Substitutions in a minibinder against a DUF6985 domain-containing protein

The target was a DUF6985 domain-containing protein.

Target sequence: MEINHQTFGKIKFNYGWTKDISLDIFNKHHVLKINIDADEDAEFEINQKKAYIFFENHIDEIAKEVDVAIVSYYDREISDIVSSYTNHKEKQYFLDIIGDKDKIYSLLQPKKIMFPLTFDENVEEFGFLCECDWDKENGIGIKFVNGVLSEIGYQDVLL

Starting binder: LAEEIEAVEQRLRAAYAERDRLRPEFARQARRGGAGRQRSRQLLARPIELRFIKYALYIRLRRLQRALAEVRARQ

In silico complex, binder last:
């Protein structure tokens, strides 16, 4: 089922409402899937619509903020993340590129931007799900709450 | 209708509480490697399932709330 929504534009129902979006992030052009958690009757919550409007109006600023935050996350966390890895060449490579944003970006595959349902009407939430070559199982979640990047960690941040 | 709404709300709170309990354990196992990393993959399956459970319960809650509002508006 496909509709043209006043706020979200052209969206298709597939376990929530979805559309593709093009975004320049991590120094590369990507196509991501937007997913909006809502009933097939397209009765979206006001806080979801506000979150999307904010995202759309500030998309370039959000992408730049994510670019910076993910490098900071990598530099801060990568030693702990790979500490148990048994492939010493792989482990050393991930440590060697600390601070090299272009190489870090090359390891990232942004996949989805989620606009969830929340219990609190005053909470405007969205987040990015990314795959990454240093941890293909657990990935990265980047959560925004009320326009502020509030958390970055494994993908469970957004579950 | 009101009793059913309350039951769904309680199940939603329980699902969020379980999600919150699982997050620290997920993080600990993800960092340990070997059997710990295998366990974190198993633990990720439940947060994914909980996301779908929360989504379904929220939709049901909103449908019940709308139904109750309609009944009250007709009276």
């Amino acid at each position: 089922m496909e509709i043209n929504h006043q706020t979200f534009g052209k969206i298709k129902f597939n376990y929530g409402w979805t559309k593709d979006i093009s975004l320049d992030i991590f120094n590369k052009h990507h196509v991501l899937k937007i997913n909006i958690d809502a009933d097939e009757d397209a009765e979206f919550e006001i806080n979801q619509k506000k979150a999307y409007i904010f995202f759309e109006n500030h998309i370039d600023e959000i992408a730049k903020e994510v670019d910076v935050a993910i490098v900071s996350y990598y530099d801060r966390e990568i030693s702990d993340i790979v500490s148990s890895y048994t492939n010493h060449k792989e482990k050393q490579y991930f440590l060697d590129i600390i601070g090299d944003k272009d190489k870090i970006y090359s390891l990232l595959q942004p996949k989805k931007i989620m606009f969830p349902l929340t219990f609190d009407e005053n909470v405007e939430e969205f987040g990015f799900l990314c795959e990454c070559d240093w941890d293909k199982e657990n990935g990265i979640g980047i959560k925004f709450v009320n326009g502020v990047l509030s958390e970055i960690g494994y993908q469970d941040v957004l579950l | 209708l009101a009793e059913e709404i309350e039951a769904v709300e309680q199940r939603l709170r329980a699902a969020y509480a379980e999600r919150d309990r699982l997050r620290p354990e997920f993080a600990r196992q993800a960092r340990r490697g070997g059997a710990g990393r295998q366990r974190s993959r198993q633990l990720l399956a439940r947060p994914i399932e909980l996301r779908f459970i929360k989504y379904a319960l929220y939709i049901r809650l909103r449908r019940l709330q709308r139904a109750l509002a309609e009944v009250r508006a007709r009276q």

None of these binders was made or assayed, so all structures and binding effects here are predictions.

Trial 1. According to the prediction, I59V with L61E made the binder far worse at holding the target than the starting design, which was the first reference. On binder helix 2, I59 had rested against target A38 and D39, while L61 had no consistent partner. The variant could not be placed reliably on the target, so the smaller side chain and the added charge both remained suspects.

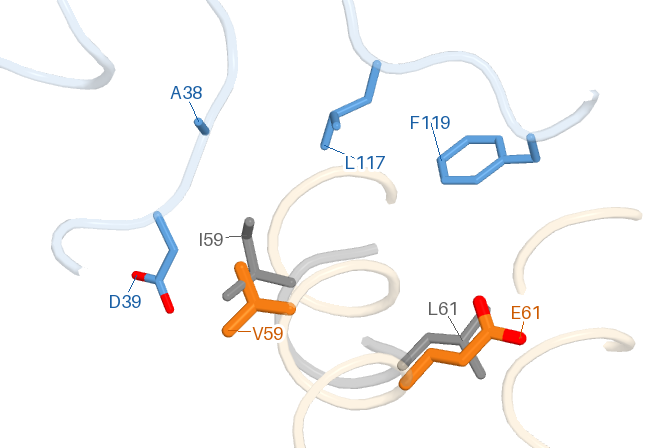
I59V and L61E near target A38, D39, L117 and F119, with old side chains in gray, new ones in orange and target residues in blue. Throughout, dashed lines are the polar contacts of just the one model drawn; the text counts only contacts that most of the models share.

Trial 2. For R32E with I59L, the predicted outcome was a loss of affinity. Binder position 32 only grazed target S84, before and after. Leucine at 59 kept target D39 but traded A38 for L117, and elsewhere binder R19 and R51 lost their packing against target L159 and M114, respectively. Either the different branching or the reversed charge may have shifted the binder.

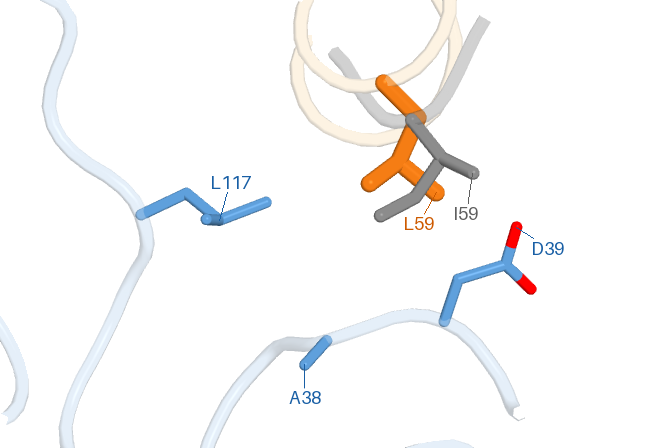
I59L beside target A38, D39 and L117.

Trial 3. Once A30S and R66S were introduced, the modelled interaction weakened sharply. Binder A30 had sat against target Y154, and binder R66 had formed a salt bridge with target D41. Serine is more polar than alanine and cannot replace an ion pair, so either substitution could have hurt, but there was no trustworthy bound structure to check.

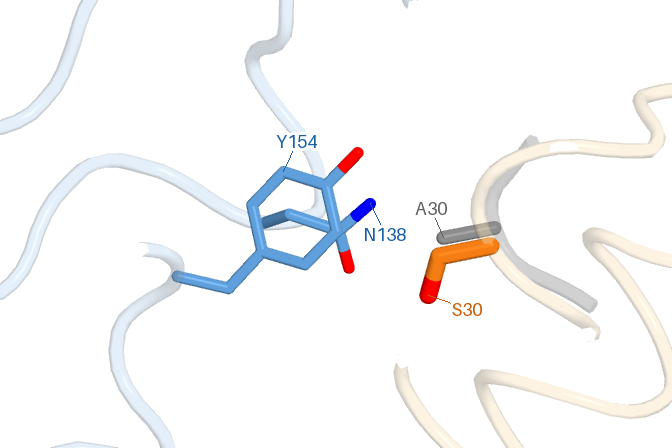
A30S with target N138 and Y154.

Trial 4. With R23K, F26L and L44S, predicted affinity was severely compromised. Binder R23 had paired with target E151 and D156 and leaned on V157. Binder F26 had covered target N138, Y154 and D156, and binder L44 had met target Q155. No convincing binding mode remained, possibly because one patch had been disturbed from three sides at once.

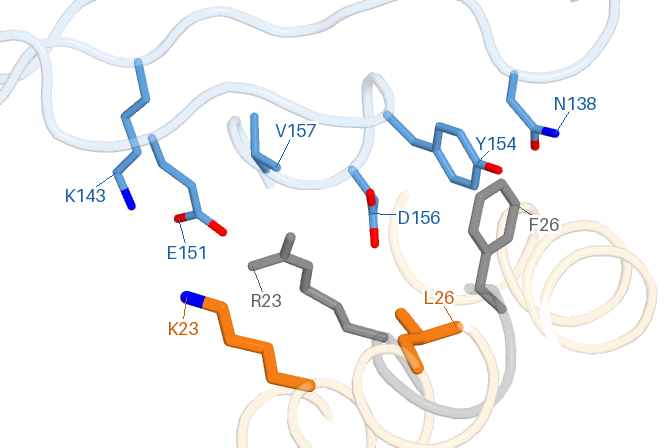
R23K and F26L among target N138, E151, Y154, D156 and V157.

Trial 5. R31Q was predicted to loosen the binder's hold. The arginine, on helix 1, had made a salt bridge to target E77 and lain along D80 and I81, whereas glutamine only brushed target E77, D80 and Y154. A new hydrogen bond from the backbone of binder G34 to target S84 did not compensate. This acidic stretch seemed to prefer a long, positive side chain, and the starting design remained the reference.

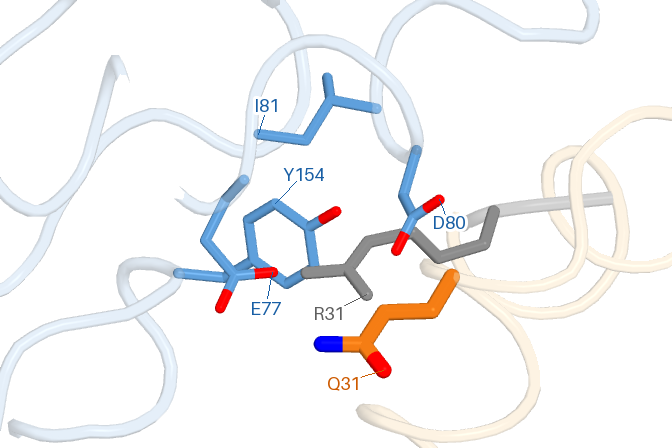
R31Q facing target E77, D80, I81 and Y154.

Trial 6. For R51Y, the predicted outcome was a large gain of affinity. The arginine, on helix 2, had formed a salt bridge with target D37 and touched M114 and L159. Tyrosine kept both hydrophobic partners while hydrogen bonding to and packing against target D37, and binder L44 picked up target D156. A rigid ring with a polar tip probably suited this partly greasy, partly acidic site better than a flexible charge. This variant became the reference.

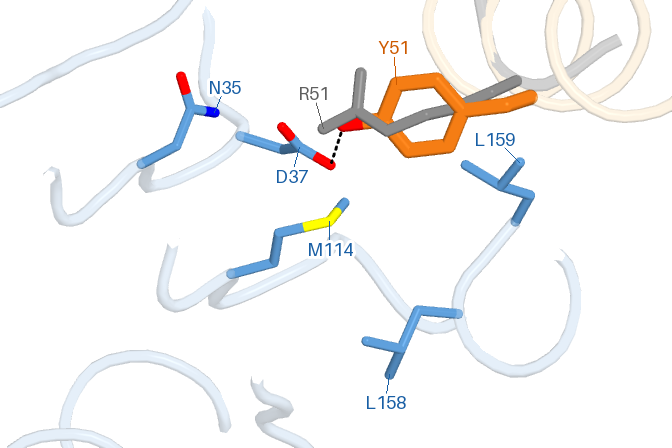
R51Y among target D37, M114, L158 and L159.

Trial 7. After Y16W, R23I and L44N went in, the computed interaction became much weaker. Tryptophan hardly reached target F119, where tyrosine had packed. Isoleucine touched target D156 but gave up the salt bridges to E151 and D156, and asparagine lost hold of target Q155 and D156. Binder F26 and R31 also shed some packing. The missing ion pairs were a plausible cause, though not an isolated one.

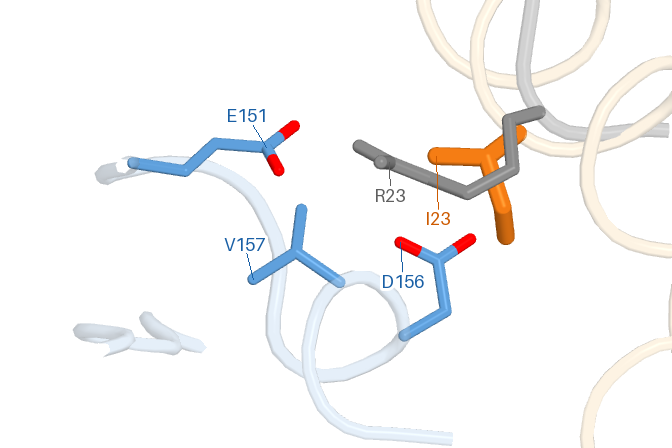
R23I opposite target E151, D156 and V157.

Trial 8. With R23T, Y58T and I59K, expected affinity fell steeply. Binder T23 had no lasting contact where arginine had bridged to target E151 and D156. Binder T58 kept target L117 but lost E45, F119 and a hydrogen bond to the T118 backbone, while binder K59 met target L117 in place of A38 and D39. New polar contacts from binder R19 and Y55 were not enough to offset these changes.

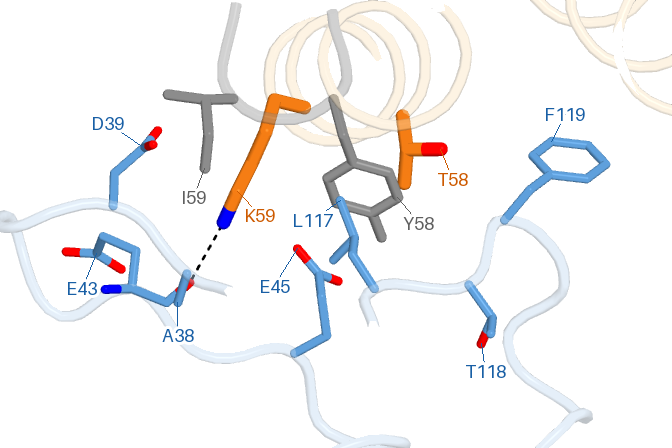
Y58T and I59K near target A38, D39, E45, L117, T118 and F119.

Trial 9. By the prediction, R19N with R62L left the binder worse at holding the target. Asparagine preserved the hydrogen bond to the backbone of target L159, but not the packing against that residue. Leucine touched target E45, where arginine had made a salt bridge. Both substitutions removed a positive charge facing a largely acidic surface, which may have contributed.

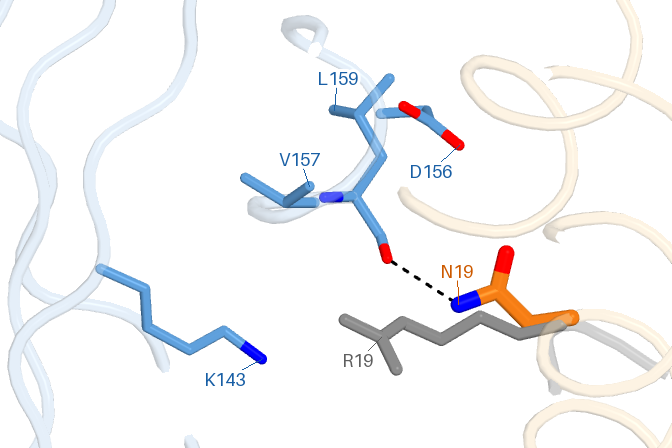
R19N with target K143, D156, V157 and L159.

Trial 10. For R19L, Y51I and R63K, the computed result was a large loss of affinity. Leucine could not donate the side-chain hydrogen bond to the target L159 backbone, and isoleucine lacked the hydroxyl that had engaged target D37. Lysine could in principle have kept the salt bridge to target D39. With no dependable placement of the variant, those explanations rested on chemistry alone.

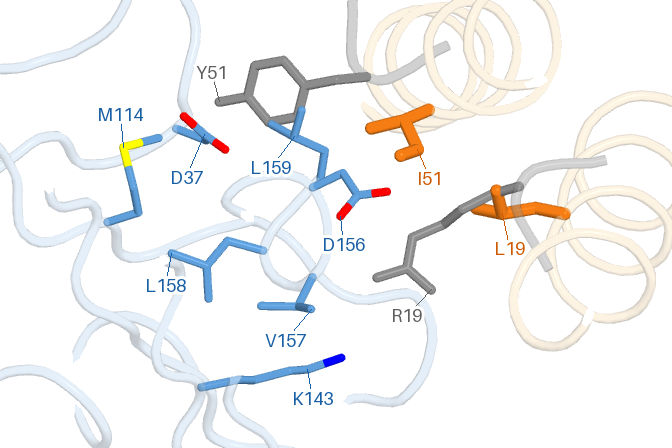
Y51I and R19L near target D37, M114, K143 and L159.

Trial 11. Once Y55N and Y58V were introduced, the predicted interaction strengthened. Asparagine exchanged a hydrogen bond to the target A38 backbone for one to D37 and stayed against L117. Valine packed against target L117 and T118, giving up E45, F119 and the T118 hydrogen bond. On helix 1, binder E9 now reached target F119 and binder Y16 bonded to its backbone, although a few contacts elsewhere disappeared. Removing two bulky rings may have let the helices settle differently. Both substitutions joined R51Y in the reference.

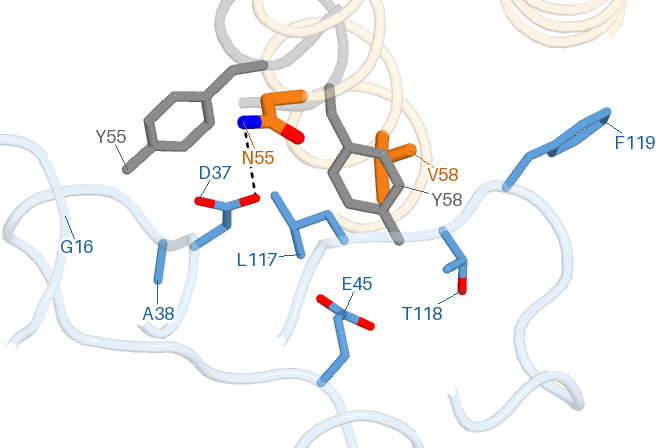
Y55N and Y58V beside target D37, A38, L117, T118 and F119.

Trial 12. With R23G, R31M and L44E, modelled affinity was badly compromised. Glycine lost the salt bridge to target E151 and the contact with V157, methionine only skimmed target D80, and glutamate did not hold target Q155. Binder F26 also came away from target Y154 and D156. Glycine tends to destabilize helices, and the overall shift toward negative charge was probably unwelcome too.

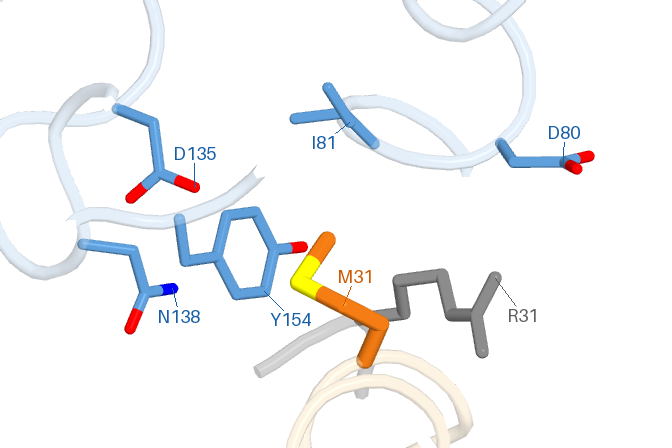
R31M near target D80, I81 and Y154.

Trial 13. According to the prediction, E9K made the binder no better or worse at holding the target. Both side chains lay against target F119, presumably through their methylene groups, which would explain why the charge at the tip mattered little. The reference kept E9.

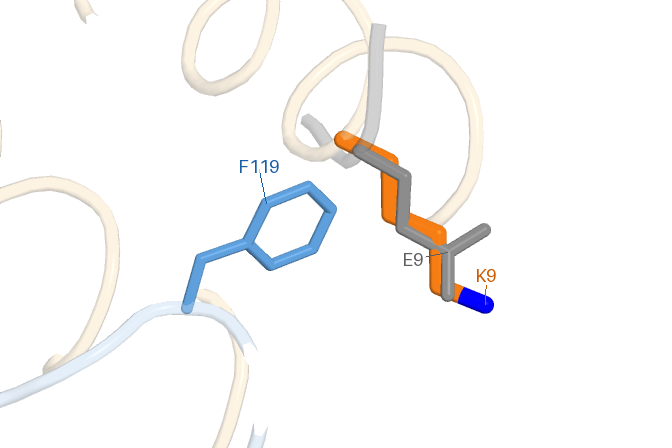
E9K next to target F119.

Trial 14. For R19F, I59A and R62D, the predicted outcome was a major loss of affinity. Binder R19 had bonded to the target L159 backbone, and binder I59 had touched target D39 and L117. Binder R62 had paired with target E45 and bonded to the backbone of T118 and F119. The variant found no reliable position. Aspartate would be expected to repel target E45, but its effect could not be separated from the other two.

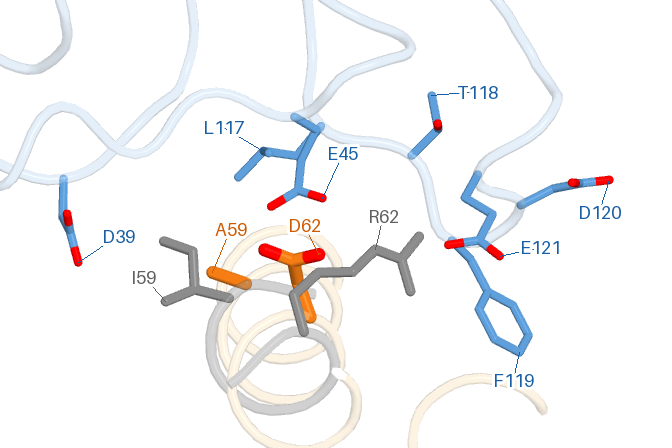
R62D and I59A, with the variant laid onto the earlier design's pose, near target D39, E45, L117, T118 and F119.

Trial 15. With R31K in place, the modelled interaction persisted at about the same strength. In this reference, binder R31 had shown only a backbone hydrogen bond to target S84. Lysine formed a salt bridge with target E77, and binder R32 took over the backbone bond. Taken with R31Q, this suggested that positive charge mattered more than arginine itself. The reference kept R31.

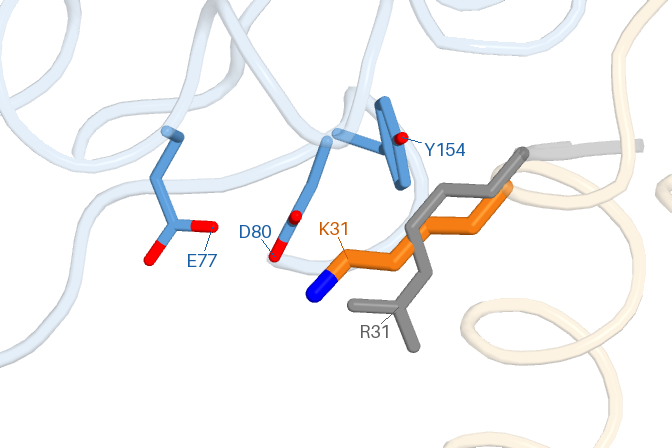
R31K facing target E77, D80 and Y154.

Trial 16. For R19K, predicted affinity was essentially unaltered. Lysine no longer packed against target L159 but kept the hydrogen bond to its backbone and, like arginine, sat close to the positive target K143. Either long, basic donor appeared adequate, and the substitution was not carried forward.

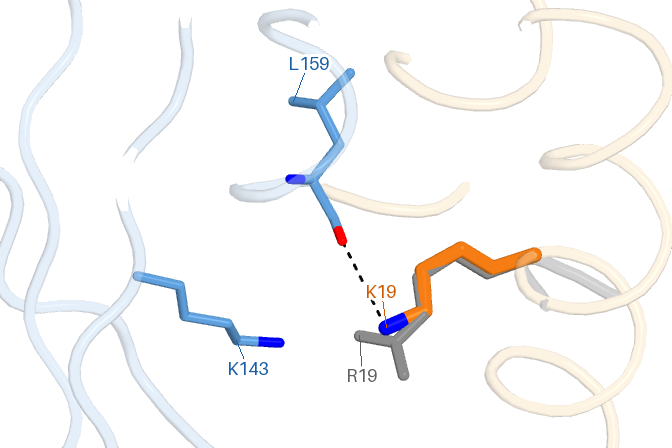
R19K with target K143 and L159.

Trial 17. F26K, P47L and V58I were predicted to make the binder better at holding the target. Lysine gave up the ring's contact with target Y154 but added a salt bridge to D156 and a hydrogen bond to N138. Isoleucine kept target L117 and T118 and extended to F119. Leucine at 47 was barely in contact, though replacing proline may have steadied helix 2. Binder L44 and I48 lost their packing against the target. No single substitution could be credited, and all three entered the reference.

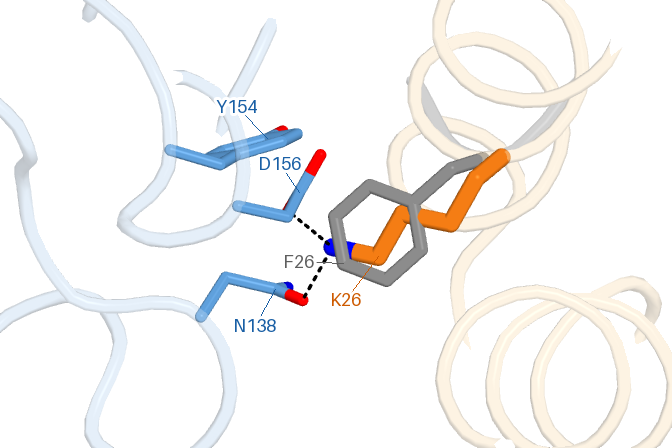
F26K among target N138, Y154 and D156.

Trial 18. For L44N, the predicted outcome was no appreciable change in affinity. Leucine and asparagine both merely grazed target D156 and L159, and binder L47 gained packing against target D156. Position 44 apparently contributed little in this design, although it had been more engaged going into trial 7. The reference kept L44.

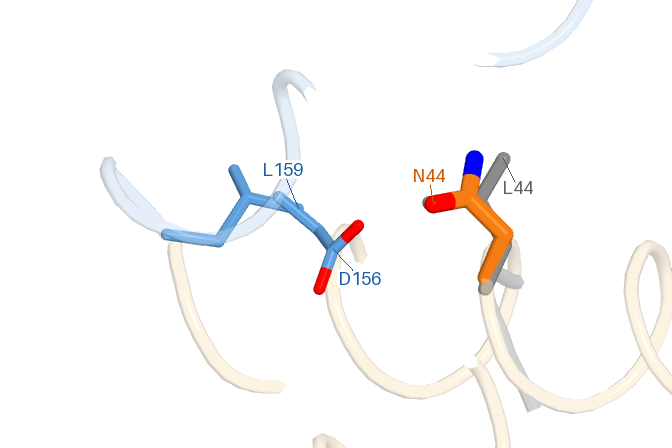
L44N near target D156 and L159.

The best design overall came from trial 17. It differed from the start by F26K, P47L, R51Y, Y55N and Y58I, and was predicted to bind far better.

Final binder: LAEEIEAVEQRLRAAYAERDRLRPEKARQARRGGAGRQRSRQLLARLIELYFIKNALIIRLRRLQRALAEVRARQ

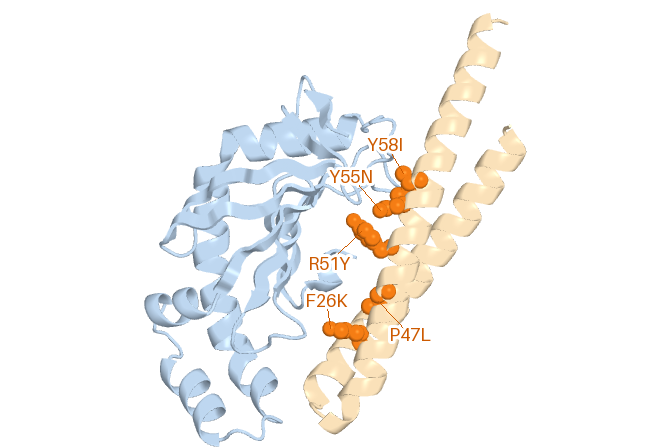
The whole final complex, with the target in pale blue, the binder in pale orange and the side chains that differ from the start as orange spheres.

On helix 2, the predictions most clearly favored tyrosine at 51, hydrogen bonded to target D37 and packed against M114 and L159. This was the only gain traced to one substitution. In combinations, they favored a small polar residue at binder 55, also facing target D37, a branched aliphatic one at binder 58 against target L117 to F119, and leucine over proline at binder 47. Target F119 was further surrounded by binder L12, Y16 and L61.

Around those contacts, the predictions favored long, basic binder side chains facing target acids: R23 toward E151, K26 toward D156, arginine or lysine at 31 toward E77, R62 toward E45, and R63 toward D39 and D41. Binder position 19 accepted arginine or lysine as a donor to the target L159 backbone, while binder 9 tolerated lysine and, in the final design, 44 tolerated asparagine.

The clearest substitution to avoid was R31Q. Every variant that replaced binder R23, I59 or R62, or removed the charge at 19, was also predicted to bind more weakly, as was A30S with R66S. Those substitutions never came alone, so the cautious reading is to keep the small A30, the branched I59 and the positive charges that meet this acidic surface.